# Mutating an antibody Fv against a Sphingomonas HPt domain-containing protein

The target, an HPt domain-containing protein from Sphingomonas: MAEFEARMAVLRERFAVRARGDAGLVEAHARNGDRSALRDLCHALAGTAGMFGFSALGDAAGAVEDAVDEGVAEVQLQHLVTQLLAEVQRLPQGR

The starting Fv, numbered sequentially along VH and along VL: VH: QVQLQQSGPELEKPGASVKISCKASGYDFAEYSMNWVKQSHGKSLEWIGLIFPLLGIISYNQKFRGKATLTVDKSSSTAYMDLLSLTSEDSAVYFCARLDIFLGDLDYWGSGTPVTVSS VL: DIELTQSPAIMSASPGEKVTMTCSASSSVSYIHWYQQKSGTSPKRWIYDTSNLDSGVPGRFSGSGSGNSYSLTISSVEAEDDATYYCQQYQGLRPTFGSGTKVEIK

Predicted starting complex, target first:
Amino acid sequence: MAEFEARMAVLRERFAVRARGDAGLVEAHARNGDRSALRDLCHALAGTAGMFGFSALGDAAGAVEDAVDEGVAEVQLQHLVTQLLAEVQRLPQGR
Amino acid sequence: QVQLQQSGPELEKPGASVKISCKASGYDFAEYSMNWVKQSHGKSLEWIGLIFPLLGIISYNQKFRGKATLTVDKSSSTAYMDLLSLTSEDSAVYFCARLDIFLGDLDYWGSGTPVTVSS
Amino acid sequence: DIELTQSPAIMSASPGEKVTMTCSASSSVSYIHWYQQKSGTSPKRWIYDTSNLDSGVPGRFSGSGSGNSYSLTISSVEAEDDATYYCQQYQGLRPTFGSGTKVEIK
């Protein structure tokens, strides 16, 4: 129990650092209109976020992925991207 | 240093089962997923599945569902793969390889376990 | 699952030649990894995260690409580069491999 939680804390910190780096890429892809790259990055982020119990982040990333697949308008896509970036900022402090 | 030591060659008859082991050392076994990869003679690499010991996550390539079963023994830092109902199509070299769950690269590989299924 | 198609399947080169091989994904990916495998041995991580050379990999190797299209280039091949090179992607927990490019050095 204590050993498991200590290991999970380390992995969550590593995930948070990676996710904050990915946020920069999310933002760039959205700004450049590269919806294919945005979709793929969000797909990967949703999978790994769910694995570590960051369900809000995972749901937000999944929503961006779904929005790209459905071809939603740019205003709506930008709203979903903004929500995703906010969830990344809520991640535990990384090293 | 990280090492993945696999069990030795297997020769089996059709319909048999085999259990292959991969003993890990030099790192925290629970913090990386262990992956299994099939390579038929002179052919490409096929990902079979993974097990991530810390969270008990097991994921299979759909092609290998029902063929392969992945388990671990955390106390001995050993991963196992059972291959069931062997046919000649299962003759291959089977690798274990460690994967970093964040980057997804396979940074250390075992030496491979040849499995030969006689006709 | 994302399919990776490597091209060419086999190539020959003389020492000193530049060679380039490609890895095409059925859907866009964020990055790919490359492995070198010599006859009778295990694959070795060669290039990771698209363009980073693993420790000990000669500087004549490089990786590049984005989206659906990635490549591995050897600027001036040497005899020791005779091997098969595999690309690999990772989406969630589902890695897949390309079919391989066999490089034969004359």

All structures were computed, and every statement about binding comes from a prediction rather than a measurement.

## VH L54->Q and VH F102->D

In CDR-H2, VH L54 lay against target F4, R7 and L11, while VH F102 in CDR-H3 nestled among target L11, R14, F15 and F52. Relative to the starting design, the variant with glutamine and aspartate at these positions was predicted to bind far worse. It could not be placed reliably on the target. Both mutations put polar groups against largely hydrophobic surfaces, a plausible cause, though their effects could not be separated.

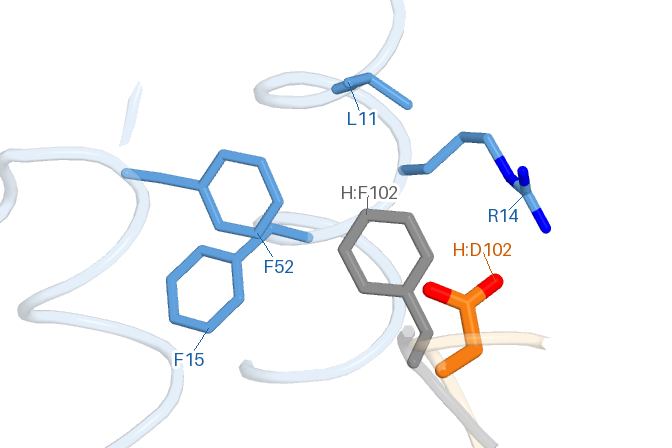
VH F102->D overlaid on the earlier pose near target L11, R14, F15 and F52, with the old side chain gray, the new one orange and target residues blue. Dashes in these pictures mark polar contacts in a single prediction; a bond that most other predictions lack is treated as absent in the text.

## VH I101->L and VH F102->W

VH I101 only grazed target F52, next to the more extensive contacts of VH F102. Given leucine and tryptophan here, the variant was expected to fall far short of the working design, still the starting Fv. No dependable pose emerged. Both residues remained hydrophobic, which suggested that CDR-H3 also needed the proper size and shape.

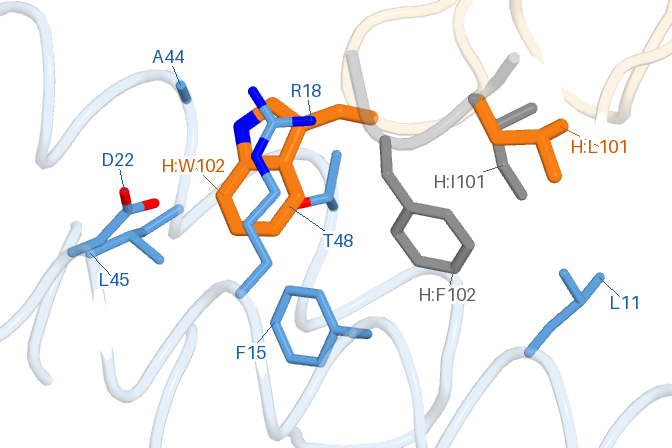
VH F102->W and VH I101->L with target L11, F15, R18, D22, A44, L45 and T48.

## VH E31->R

VH E31, in CDR-H1, made slight contact with target R7. With this charge reversed, predicted binding came out about level with the working design, and the mutation was not kept.

The arginine found no stable partner, and the pose shifted. VH D28 lost its salt bridge to target R7, and VH L54 left target F4 and R7. Meanwhile VH L55, F102 and L103 reached target G47, M51 and R14, respectively, perhaps offsetting those losses.

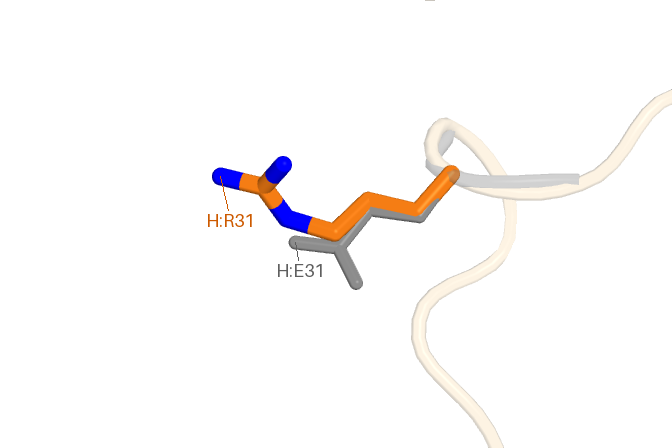
VH E31->R with the old binder overlaid on the new pose and no target residue near enough to draw.

## VH E31->Y and VH F102->D

This variant placed tyrosine at the light VH E31 contact with target R7, and aspartate where VH F102 met target L11, R14, F15 and F52. The calculation predicted much poorer binding than for the working design and gave no trustworthy pose. Both variants carrying VH D102 had now fared badly, making a charge in that hydrophobic patch the likely suspect, although it was never tested alone.

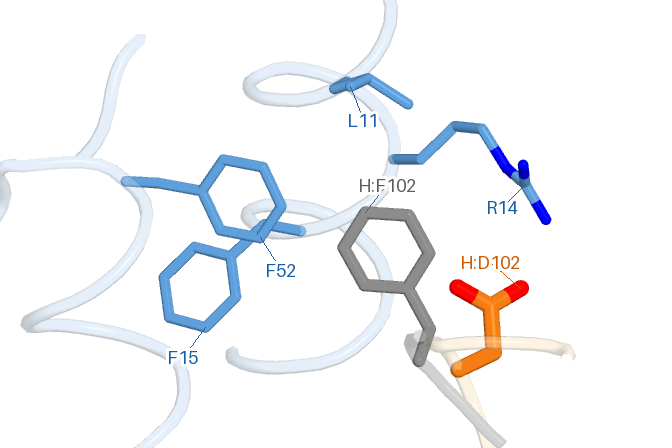
VH F102->D overlaid on the earlier pose, among target L11, R14, F15 and F52.

## VH A30->L and VL Q91->N

VH A30 in CDR-H1 just reached target R7, and VL Q91 in CDR-L3 brushed target D40 and A44. Together, the mutations were predicted to stabilize the complex, and this variant became the working design.

VH L30 now rested against target R7, whose long aliphatic stem can suit a leucine. VL N91 lightly touched target D40, H43 and A44. Elsewhere, VH D28 drew against target R7, VL S28 met target A37, and VL D49 formed a salt bridge with target R18. Neither mutation could be credited individually.

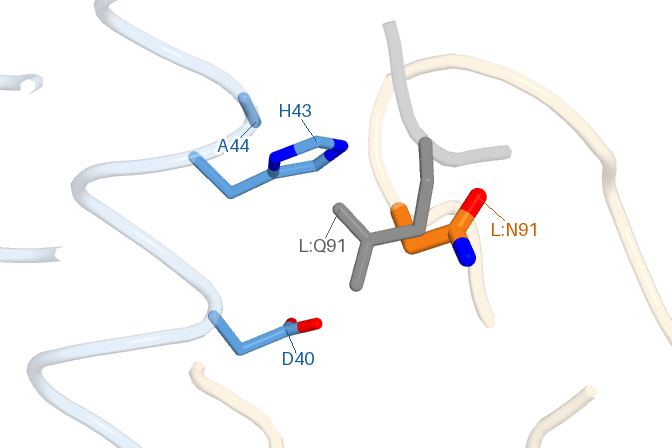
VL Q91->N beside target D40, H43 and A44.

## VH E31->D

VH E31 now lay against target R7. Relative to the working design, the variant with the shorter aspartate was predicted to bind worse, so glutamate stayed.

VH D31 did form a salt bridge with target R7, but VH D28 lost its packing there and the bridge between VL D49 and target R18 disappeared. The new ion pair apparently did not repay these losses.

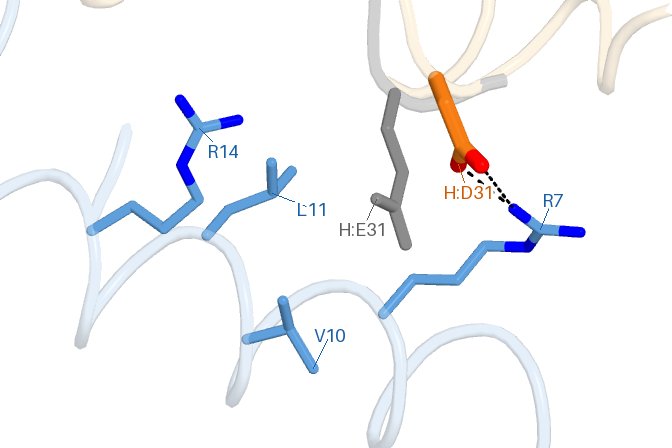
VH E31->D with target R7, V10, L11 and R14.

## VL S28->G

In CDR-L1, VL S28 hydrogen-bonded to target D34 and sat against target S36 and A37. Given glycine here, the variant was expected to surpass the working design by a wide margin, and it took over that role.

VL G28 made a backbone hydrogen bond to target S36. Removing the side chain may have let the loop approach the target helix more comfortably, though the contacts alone did not explain so large a gain.

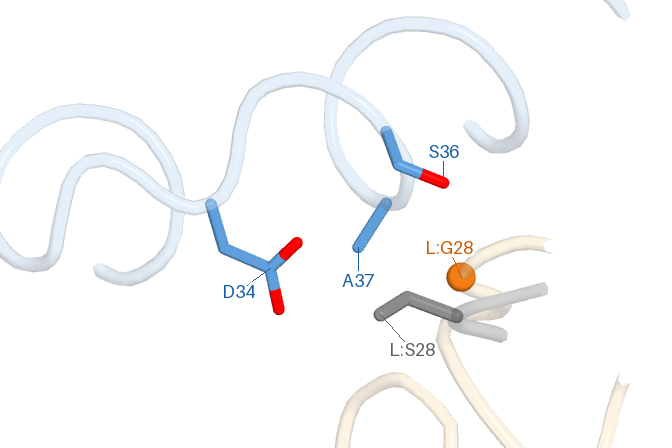
VL S28->G near target D34, S36 and A37.

## VL V29->K and VL G92->I

VL V29 in CDR-L1 skimmed target A37 and D40, and VL G92 in CDR-L3 skimmed target A44. For the double mutant, the predicted result was a large loss relative to the working design.

VL K29 held no lasting target contact, whereas VL I92 lay against target A44, G47 and T48. VH F102 gained target T48, and VL Y31 hydrogen-bonded to target D22. However, VH L55 left target M8, and two hydrogen bonds vanished: VL G28 to target S36, and VL S30 to target H29. This pattern hinted at a disturbed CDR-L1.

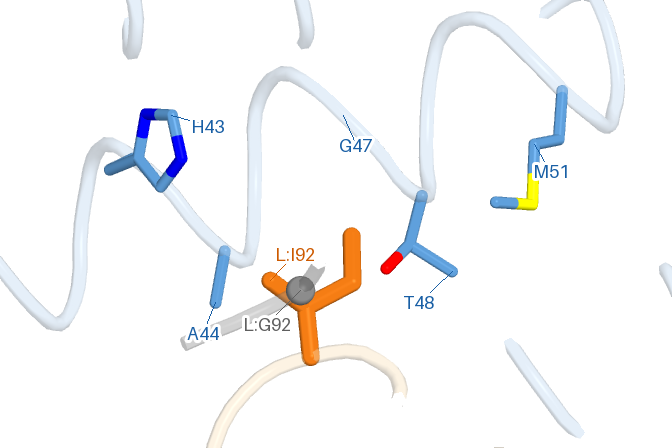
VL G92->I with target H43, A44, G47, T48 and M51.

## VH I101->F and VH F102->W

VH I101 rested on target F52, and VH F102 contacted target L11, R14, F15, R18 and F52. Modelling larger aromatics at both positions suggested far poorer binding than for the working design, with no reliable pose. Both variants containing VH W102 had behaved this way, consistent with too little room for tryptophan, but VH I101 had changed each time too.

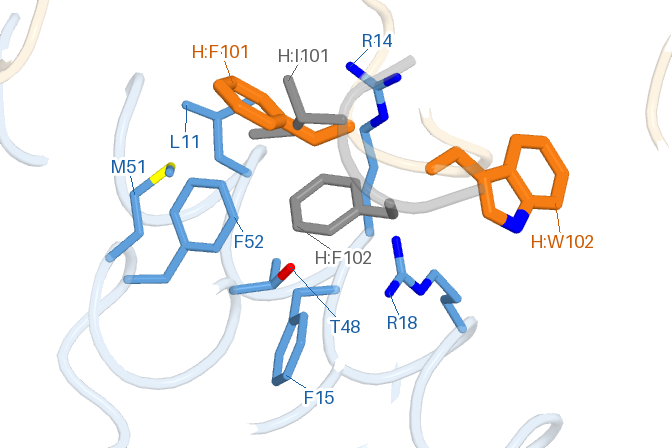
VH F102->W and VH I101->F with target L11, R14, F15, R18, T48, M51 and F52.

## VH L54->E and VL N91->Q

VH L54 covered target F4, R7 and M8, while VL N91, here returned to its original glutamine, lightly touched target D40, H43 and A44. The pair was predicted to destabilize the complex severely, and the pose was uncertain. Because the starting design had docked with VL Q91, the likelier cause was a carboxylate against target F4 and M8, despite the nearby arginine.

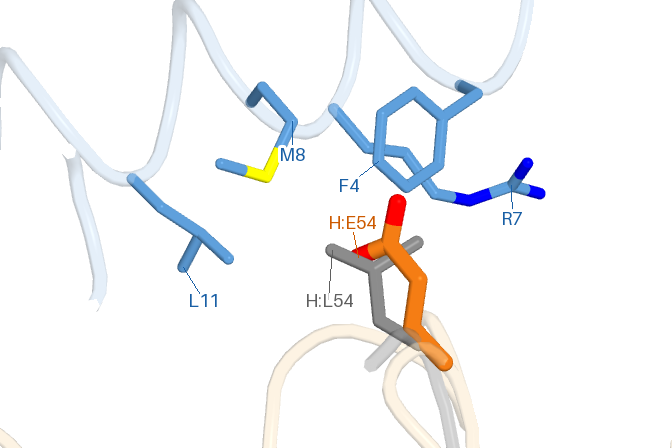
VH L54->E overlaid on the earlier pose, near target F4, R7, M8 and L11.

## VH Y32->S

VH Y32 in CDR-H1 leaned on target R14. Relative to the working design, the serine variant had weaker predicted binding. Serine made no persistent target contact, presumably being too short to replace an aromatic face against the arginine.

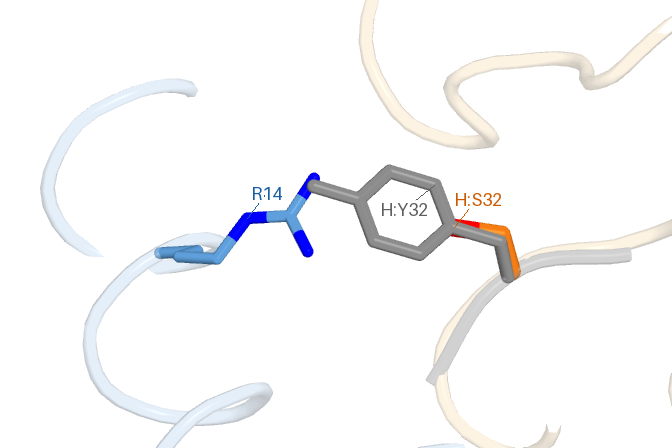
VH Y32->S beside target R14.

## VL G28->F

VL G28 held target S36 through a backbone hydrogen bond. Given phenylalanine, the variant was expected to fall well below the working design.

The ring only grazed target H29. The bond to target S36 was gone, as were the VL S30 hydrogen bond to target H29 and the VL D49 salt bridge to target R18. With glycine ahead of both serine and phenylalanine, this position seemed to favor having no side chain.

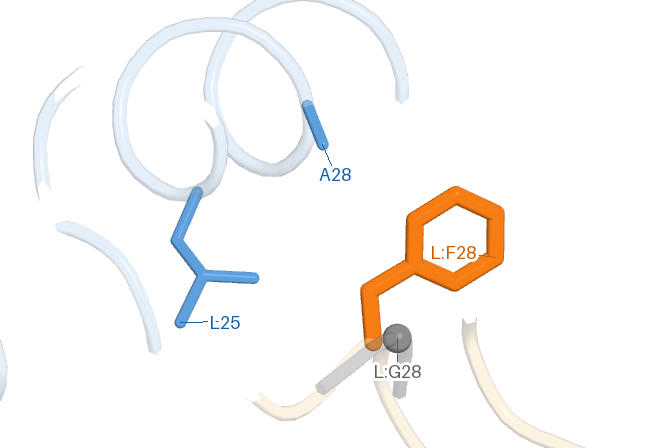
VL G28->F with the old binder overlaid on the new pose, near target L25 and A28.

## VL G92->I

VL G92, which scarcely reached target A44, was now mutated alone. The predicted result was a gain over the working design, and the mutation was carried forward.

VL I92 settled against target G47, where the absence of a side chain plausibly left room for a branched hydrophobic group. VH F102 gained target T48, while VH I57 lost target M51. The comparison also pointed to VL V29->K as the source of the earlier double mutant's loss.

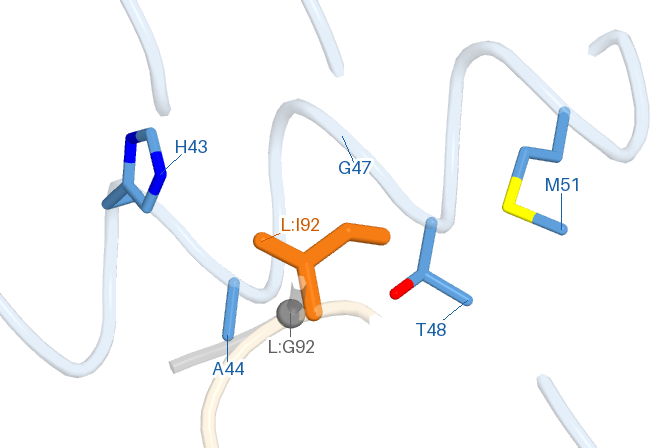
VL G92->I among target H43, A44, G47, T48 and M51.

## VH Y32->K and VL N91->L

VH Y32 lay against target R14. VL N91 by now hydrogen-bonded to both the side chain and backbone of target D40, and contacted target A44. Modelling the two mutations suggested poorer binding than for the working design.

VH K32 put a positive charge near target R14, and VL L91 met target L41 and A44 without the hydrogen bonds. Either change could have hurt. The pose shifted: VH E31 traded packing for a salt bridge with target R7, and VH F52 and I57 reached target L11 and M51, but VH D28 lost packing with target R7 and VH F102 left target T48.

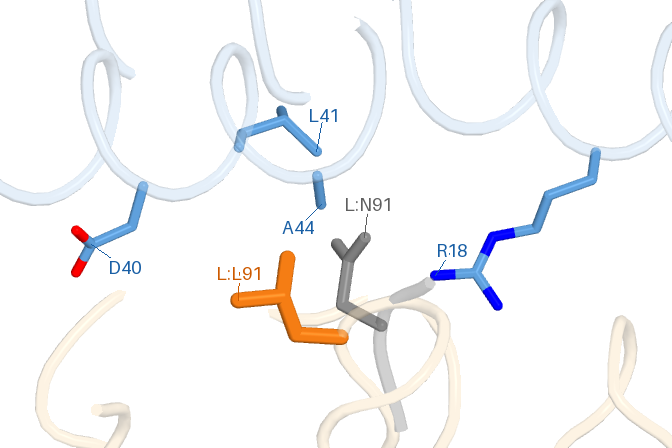
VL N91->L with the old binder overlaid on the new pose, near target R18, D40, L41 and A44.

## VH L55->D and VL N91->R

VH L55 in CDR-H2 rested on target F4, and VL N91 engaged target D40 and A44. These mutations were predicted to destabilize the complex greatly relative to the working design, leaving no credible pose. Aspartate likely suited the aromatic surface poorly, and arginine may have been too long for the asparagine's site, but neither was isolated.

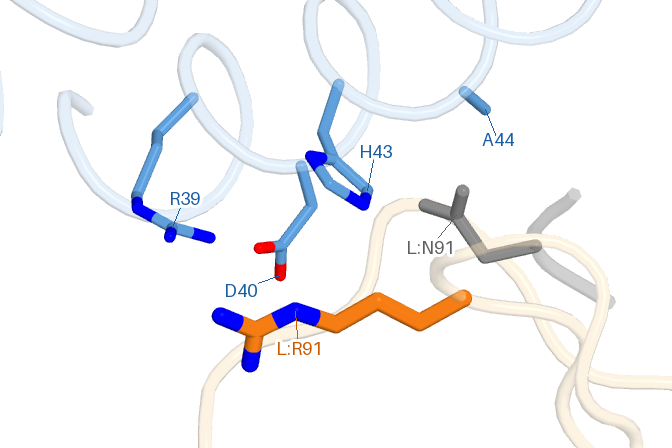
VL N91->R with target R39, D40, H43 and A44.

## What the predictions favor against this target

The best design combined VH A30->L with VL S28->G, Q91->N and G92->I. It had a confidently modelled interface and was predicted to bind far better than the starting Fv.

Its sequence: VH: QVQLQQSGPELEKPGASVKISCKASGYDFLEYSMNWVKQSHGKSLEWIGLIFPLLGIISYNQKFRGKATLTVDKSSSTAYMDLLSLTSEDSAVYFCARLDIFLGDLDYWGSGTPVTVSS VL: DIELTQSPAIMSASPGEKVTMTCSASSGVSYIHWYQQKSGTSPKRWIYDTSNLDSGVPGRFSGSGSGNSYSLTISSVEAEDDATYYCQQYNILRPTFGSGTKVEIK

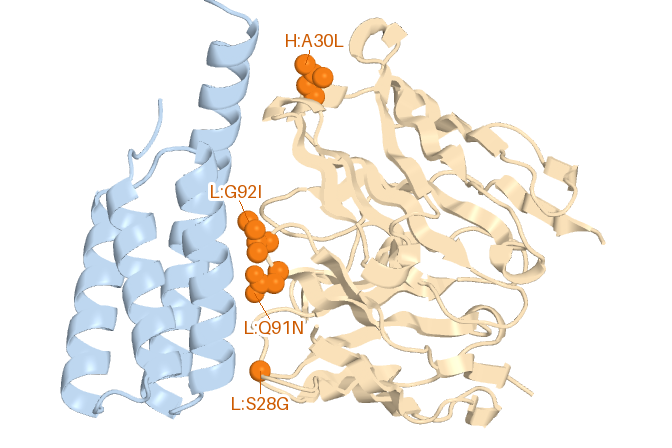
The final complex, with the target pale blue, the binder pale orange and side chains that differ from the start as orange spheres.

On VH, the predictions favored hydrophobic side chains of fitting size: F102 against target L11, F15 and F52, I101 beside it, and L54 and L55 over target F4. The target's arginines took both packing and acidic partners. Target R7 was met by VH D28, L30 and E31, target R14 by VH Y32 and D100, and target R18 by VH L103 and VL D49.

On VL, they favored glycine at 28 for a backbone bond to target S36, with S30 bonding to target H29. CDR-L3 did best with a short amide at 91 for target D40 and isoleucine at 92 over target G47.

The predictions argued against polar or charged residues at VH 54, 55 and 102, and against larger aromatics at VH 101 and 102, although all that evidence came from paired mutations. They also disfavored aspartate at VH 31, loss of the ring at VH 32, bulk at VL 28 and lysine at VL 29.